# Shaping a minibinder for an Aeromonas DUF4054 protein

A phenylalanine juts from a helix of the DUF4054 domain-containing protein of Aeromonas, with a histidine, several small residues and a few charged side chains nearby. An 88-residue minibinder faces this site with its first two helices.

Target sequence: MDITPDIVGHFRASFFGQFGKEDTYPTEKVIFALQEASYETGGSRWGEYGSQTLKQRGMFYLAAHLLTQPTRADLKTTSFGQQYQKLRRRVGMGAIAC

Starting binder sequence: MLDAIRNIRNGIREERELSREFRRNLRVALRDWIRASREQYGDEELARRLEEILRAVERRDVERAIRLLEEFIRVAERKMRRGEVNLN

Folding the sequences together gives this model.
Amino acid sequence: MDITPDIVGHFRASFFGQFGKEDTYPTEKVIFALQEASYETGGSRWGEYGSQTLKQRGMFYLAAHLLTQPTRADLKTTSFGQQYQKLRRRVGMGAIAC
Amino acid sequence: MLDAIRNIRNGIREERELSREFRRNLRVALRDWIRASREQYGDEELARRLEEILRAVERRDVERAIRLLEEFIRVAERKMRRGEVNLN
């Protein structure tokens, strides 16, 4: 999906203490992380992007993890990755029960 | 939402200012959260509290924004403990 300025703004506000400032985390890097996360959450069971949707939350936590730990293979090393794993499990559960 | 609001409260407390860039970002997030509170959670109290926070942010009233954020967190945590809403 396209990463708009509003999506970046919402992300920076949500993680103000970590990613709120462009001087520390330039917009290019935030967009890249969000684009990678949007790709990973592209399956239909994540749903469409919207406010407080499962897609937004998954996308945001995974992007935050990627900005602190560039490899996705080690999700448990950050609290962001752990939150993403919780959401990913819900996506899997929804595939069965819906 | 609740984790994000805690982050915002902590950040404003540490910096004691509301820069133009941060206010723009906060406006985006707060508008989304107000809509979600009404449409997803059906909780008008949370929505009105978020509107008060947005007004304080736009007026650059740092101390009021902090107090309102802290109040929101307490109310939200109470509602979650009672099972009235799930913000996480």

All the structures and outcomes here are computed predictions, not measurements, and real binding may differ. Each step makes one replacement in the template, meaning the best design so far, and is judged against it.

## A4K

What happens when A4, which rests against target S14 from the binder's first helix, becomes lysine?

Computed binding goes down sharply, and the template keeps alanine. The variant has no reliable placement on the target. A methyl group probably fits a space here that cannot take a long, charged chain.

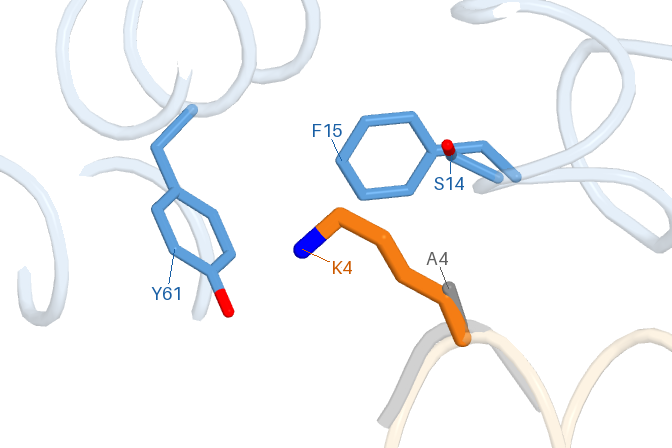
A4K is shown with the old side chain in gray, the new one in orange, and target S14, F15 and Y61 in blue. The close-ups each come from a single predicted structure, whose polar contacts are dashed; the text follows the consensus of the predictions, so the two can differ.

## G11Y

Binder G11, in the first helix, only grazes target F16, so what does tyrosine do in its place?

It sends computed binding far down, and glycine stays. The prediction no longer settles on a bound arrangement. Two aromatic rings can pack well together, but the helix may pass too close to the target to admit another ring.

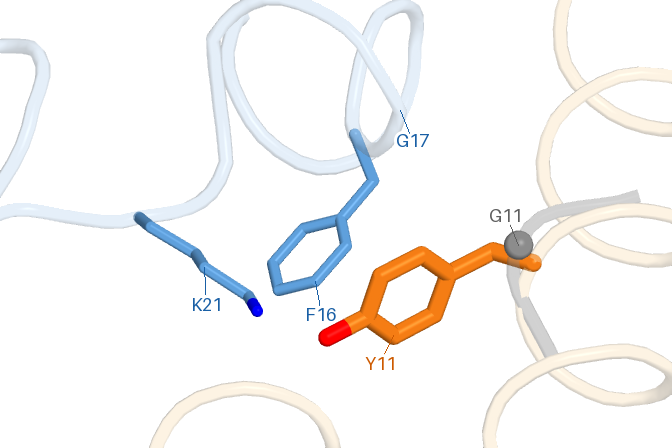
G11Y appears beside target F16, G17 and K21.

## L26Y

How does the design fare when L26, a second-helix residue in light contact with target A13, becomes tyrosine?

Computed binding goes down, so the replacement is dropped. The tyrosine does lie against target A13 and F16, and these added contacts do not explain the loss. Its rigid ring or polar hydroxyl may suit this patch less well than leucine does.

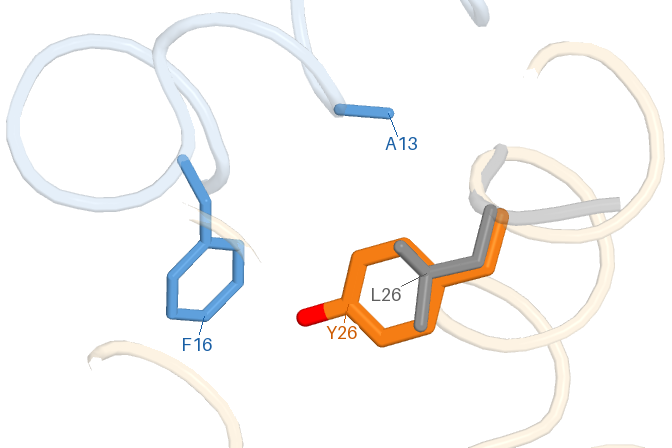
L26Y is drawn with target A13 and F16.

## A29G

What follows when A29, which sits against target H10 from the second helix, is trimmed to glycine?

Computed binding goes up, and A29G enters the template. Glycine only brushes target H10 and A13, but binder I8, I12 and L26 all gain packing against target F16. In exchange, binder M1 loses its packing with target Q52, binder E15 its packing with F16, and binder D32 its hydrogen bond to H10. Removing the methyl group plausibly lets the helices settle with more hydrophobic side chains around the phenylalanine.

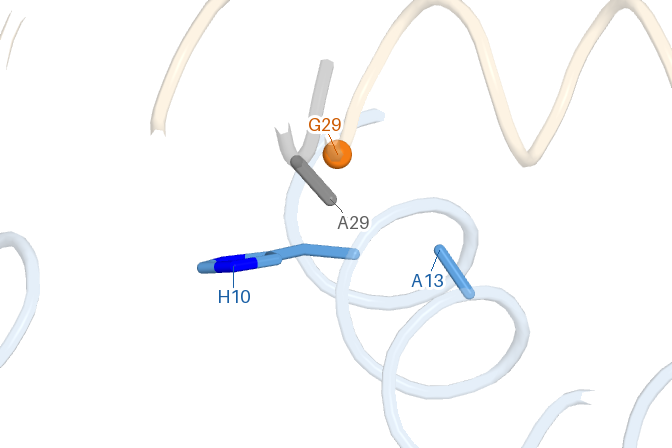
A29G is seen next to target H10 and A13.

## G11I

With binder G11 now skimming target F16 and G17, what is the effect of isoleucine there?

There is a large drop in computed binding, and the template is unchanged. No dependable complex emerges. Since an aromatic and a branched aliphatic side chain both fare badly, the likely problem is a lack of room.

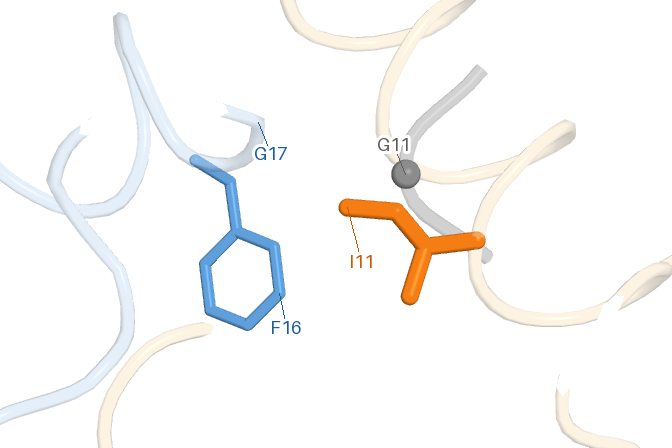
G11I is shown with target F16 and G17.

## E21I

Binder E21, in the second helix, hydrogen-bonds to the backbone of target E22 while lying near that residue's negative charge. What does isoleucine do here?

Computed binding falls steeply, so glutamate remains. The binder's position becomes uncertain. Isoleucine removes the like charge, but its side chain cannot hydrogen-bond, and that polar link may be worth more than the repulsion costs.

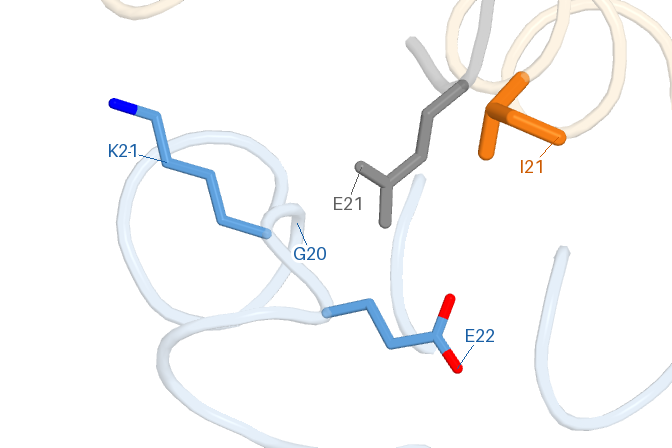
E21I appears with target G20, K21 and E22.

## N7W

What if N7, which hydrogen-bonds from the first helix to the backbone of target S14, becomes tryptophan?

Computed binding goes down by a wide margin, and asparagine is retained. The variant finds no convincing seat on the target. A small amide suits a close approach to a backbone, whereas a bulky indole probably both breaks the bond and crowds the surface.

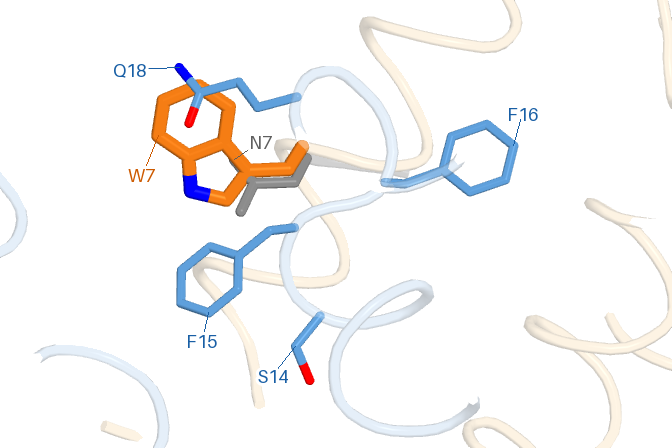
N7W is overlaid on the earlier design's pose, near target S14, F15, F16 and Q18.

## W33Q

Binder W33, in the second helix, hydrogen-bonds to target H10 and lies against H10 and A13. How does glutamine compare?

Computed binding is far lower, and the template keeps tryptophan. The new contacts cannot be read with any confidence. Glutamine can also donate a hydrogen bond, which suggests that the indole's broad surface and fixed geometry are what it fails to supply.

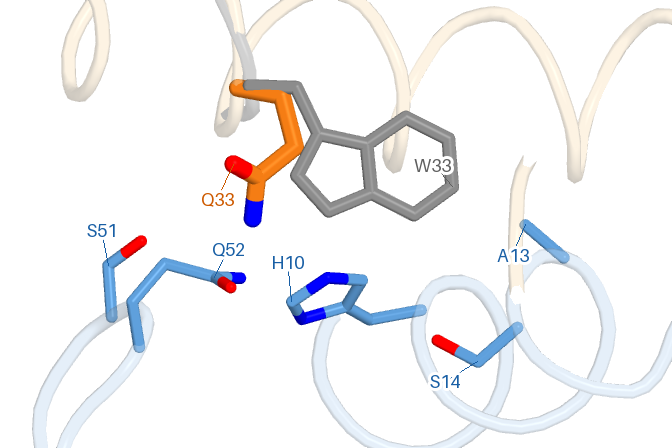
W33Q is laid onto the earlier design's pose, with target H10, A13, S14, S51 and Q52.

## N25I

What comes of placing isoleucine at N25, where the second helix meets target R12?

Computed binding goes down, and the replacement is set aside. Isoleucine touches target R12, A13 and F16, but binder I12 loses its packing with F16 and binder W33 its packing with target H10. The local gain seems to come at the expense of the fit elsewhere.

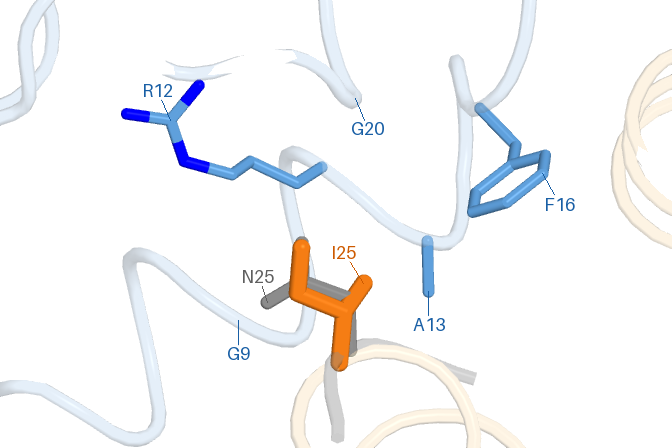
N25I is drawn among target G9, R12, A13, F16 and G20.

## I12L

Binder I12 leans on target F16 from the first helix, so what happens with its isomer, leucine?

Computed binding rises, and I12L joins A29G in the template. Leucine has the same partner, so the contacts alone do not account for the gain. It is generally more comfortable in a helix, and its branch point, farther from the backbone, may meet the ring at a better angle.

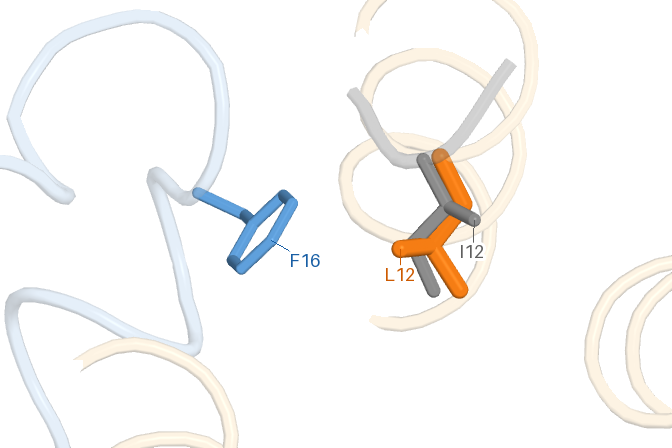
I12L is shown beside target F16.

## L12G

What is the result of turning that same L12, in contact with target F16, into glycine?

Computed binding drops a long way, and leucine stays. The prediction yields no trustworthy bound structure. Glycine offers none of the hydrophobic cover that isoleucine and leucine give the ring, and it may loosen the helix too.

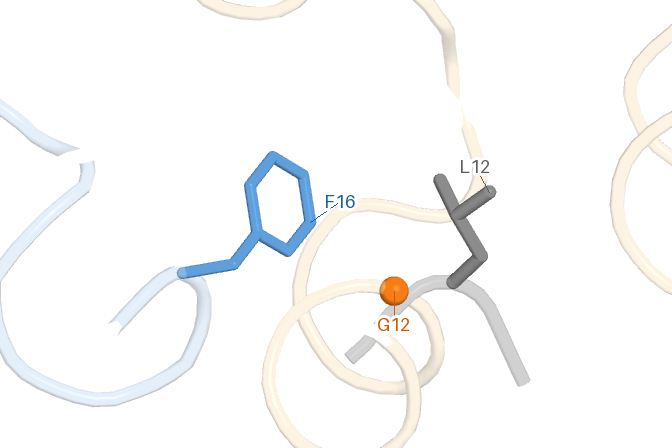
L12G is superimposed on the earlier design's pose, next to target F16.

## R59E

Binder R59 lies in the third helix and has no consistent contact with the target. What does reversing its charge with glutamate do?

Computed binding holds about steady, and the template keeps arginine. Glutamate likewise has no regular partner on the target, so this position is probably too far from the interface for its charge to matter much.

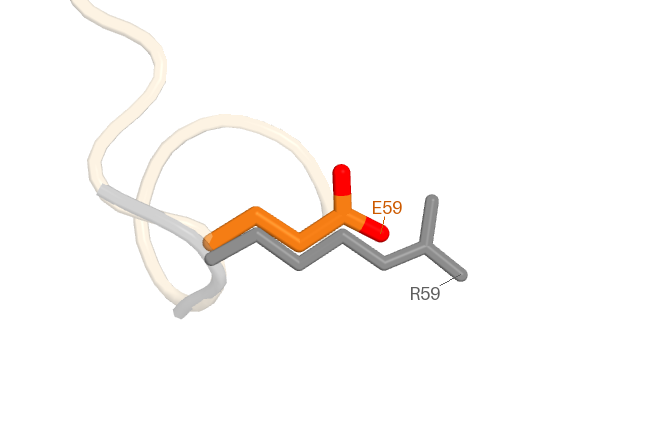
R59E is shown with no target residue near enough to draw.

## F22S

How does the design respond when binder F22, set against target F16 and K21 from the second helix, becomes serine?

Computed binding goes up, and F22S is carried forward with A29G and I12L. Serine still touches F16 but no longer packs against K21. The contacts offer no clear explanation, though a smaller residue may ease crowding around a ring that other binder side chains already cover.

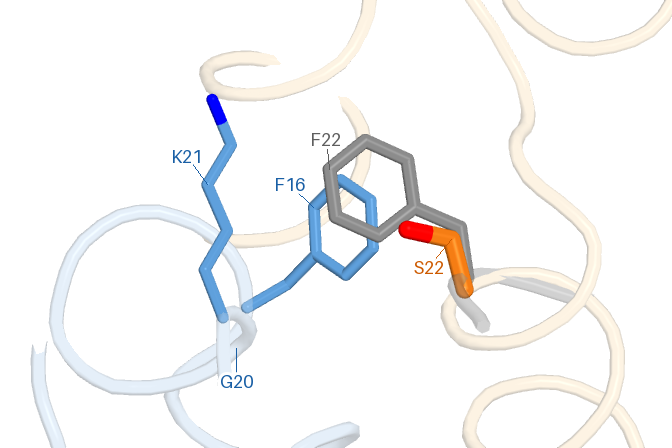
F22S appears with target F16, G20 and K21.

## G29L

Binder G29 makes only faint contact with target H10 and A13, so what does leucine bring?

It brings computed binding down heavily, and glycine is kept. Leucine reaches target H10, A13 and S14, but packing is lost between binder L26 and target A13, binder V28 and target G9, and binder W33 and target H10. Glycine outdoes both alanine and leucine here, suggesting that a side chain props the helix away from the target.

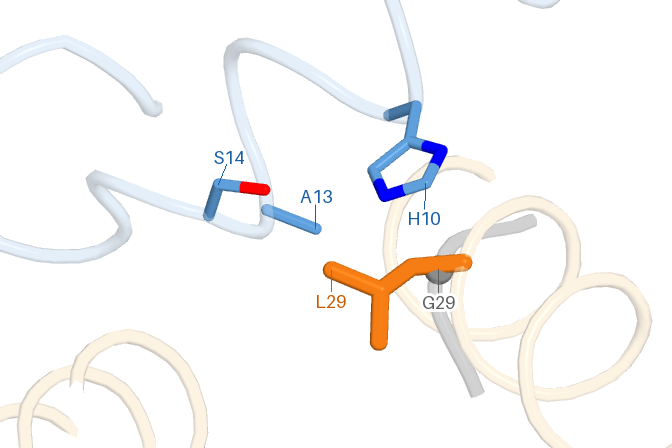
G29L is drawn with target H10, A13 and S14.

## N25L

What happens when binder N25, now resting on target G9 and R12, becomes leucine?

Computed binding goes down markedly, leaving asparagine in place. Leucine contacts target R12 and G20. Meanwhile binder E21 loses its hydrogen bond to the backbone of target E22, and binder L26 and V28 lose their packing with target A13 and D6, respectively. As with isoleucine, a hydrophobic residue here appears to disturb the seating of other residues.

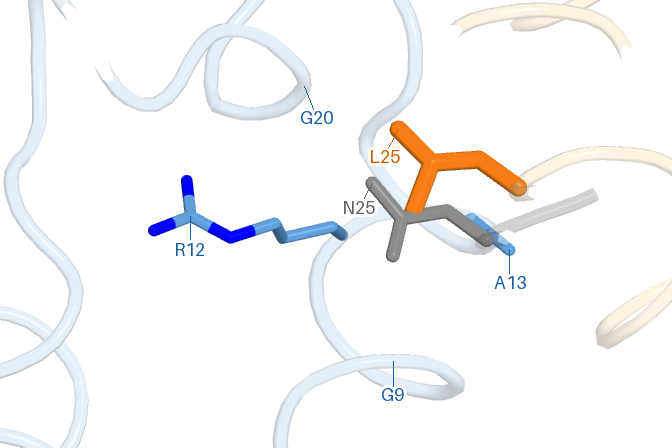
N25L is seen with target G9, R12, A13 and G20.

## D32Q

Binder D32, in the second helix, touches target H10 and hydrogen-bonds to target S51. What changes with glutamine?

Computed binding stays roughly level, so aspartate remains in the template. Glutamine preserves both interactions and adds packing against S51. The position seems to accept either polar side chain, with no particular need for a negative charge.

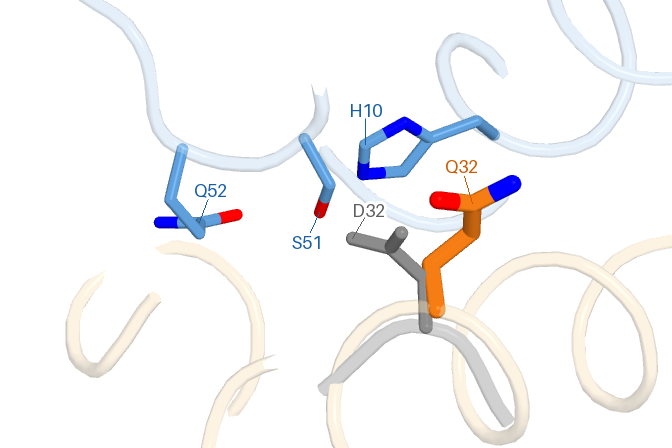
D32Q is shown near target H10, S51 and Q52.

## A29G, I12L and F22S together

The best design carries these three replacements. Its computed binding is far above that of the starting design, and its interface is predicted with confidence.

Final binder sequence: MLDAIRNIRNGLREERELSRESRRNLRVGLRDWIRASREQYGDEELARRLEEILRAVERRDVERAIRLLEEFIRVAERKMRRGEVNLN

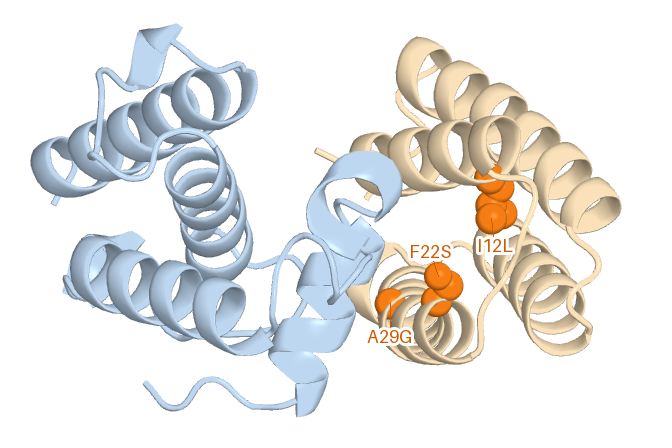
The whole final complex is shown with the target in pale blue, the binder in pale orange, and the side chains that differ from the start as orange spheres.

## What does this target want from a binder?

The predictions favor aliphatic cover around target F16, supplied by binder I8, L12 and L26, with a small serine alongside at position 22. Leucine is preferred to isoleucine or glycine at 12, and aromatic rings do less well at 22 and 26. Around target H10, binder V28, D32 and W33 carry the interface. Tryptophan is strongly favored over glutamine at 33, while either aspartate or glutamine at 32 can hydrogen-bond to target S51.

They also favor polar residues at binder N7 and E21, which bond to the target's backbone, and at N25, beside target R12. The modelled interface includes a hydrogen bond from binder D3 to target Y61 and a salt bridge from binder E15 to target K21, though no step tests these.

Where the helices run close to the target, predicted binding is best with small residues: alanine at binder position 4 and glycine at 11 and 29. The changes to avoid, on these predictions, are added bulk at those positions and hydrophobic replacements at 7, 21 and 25, even when the new side chain makes more contacts of its own.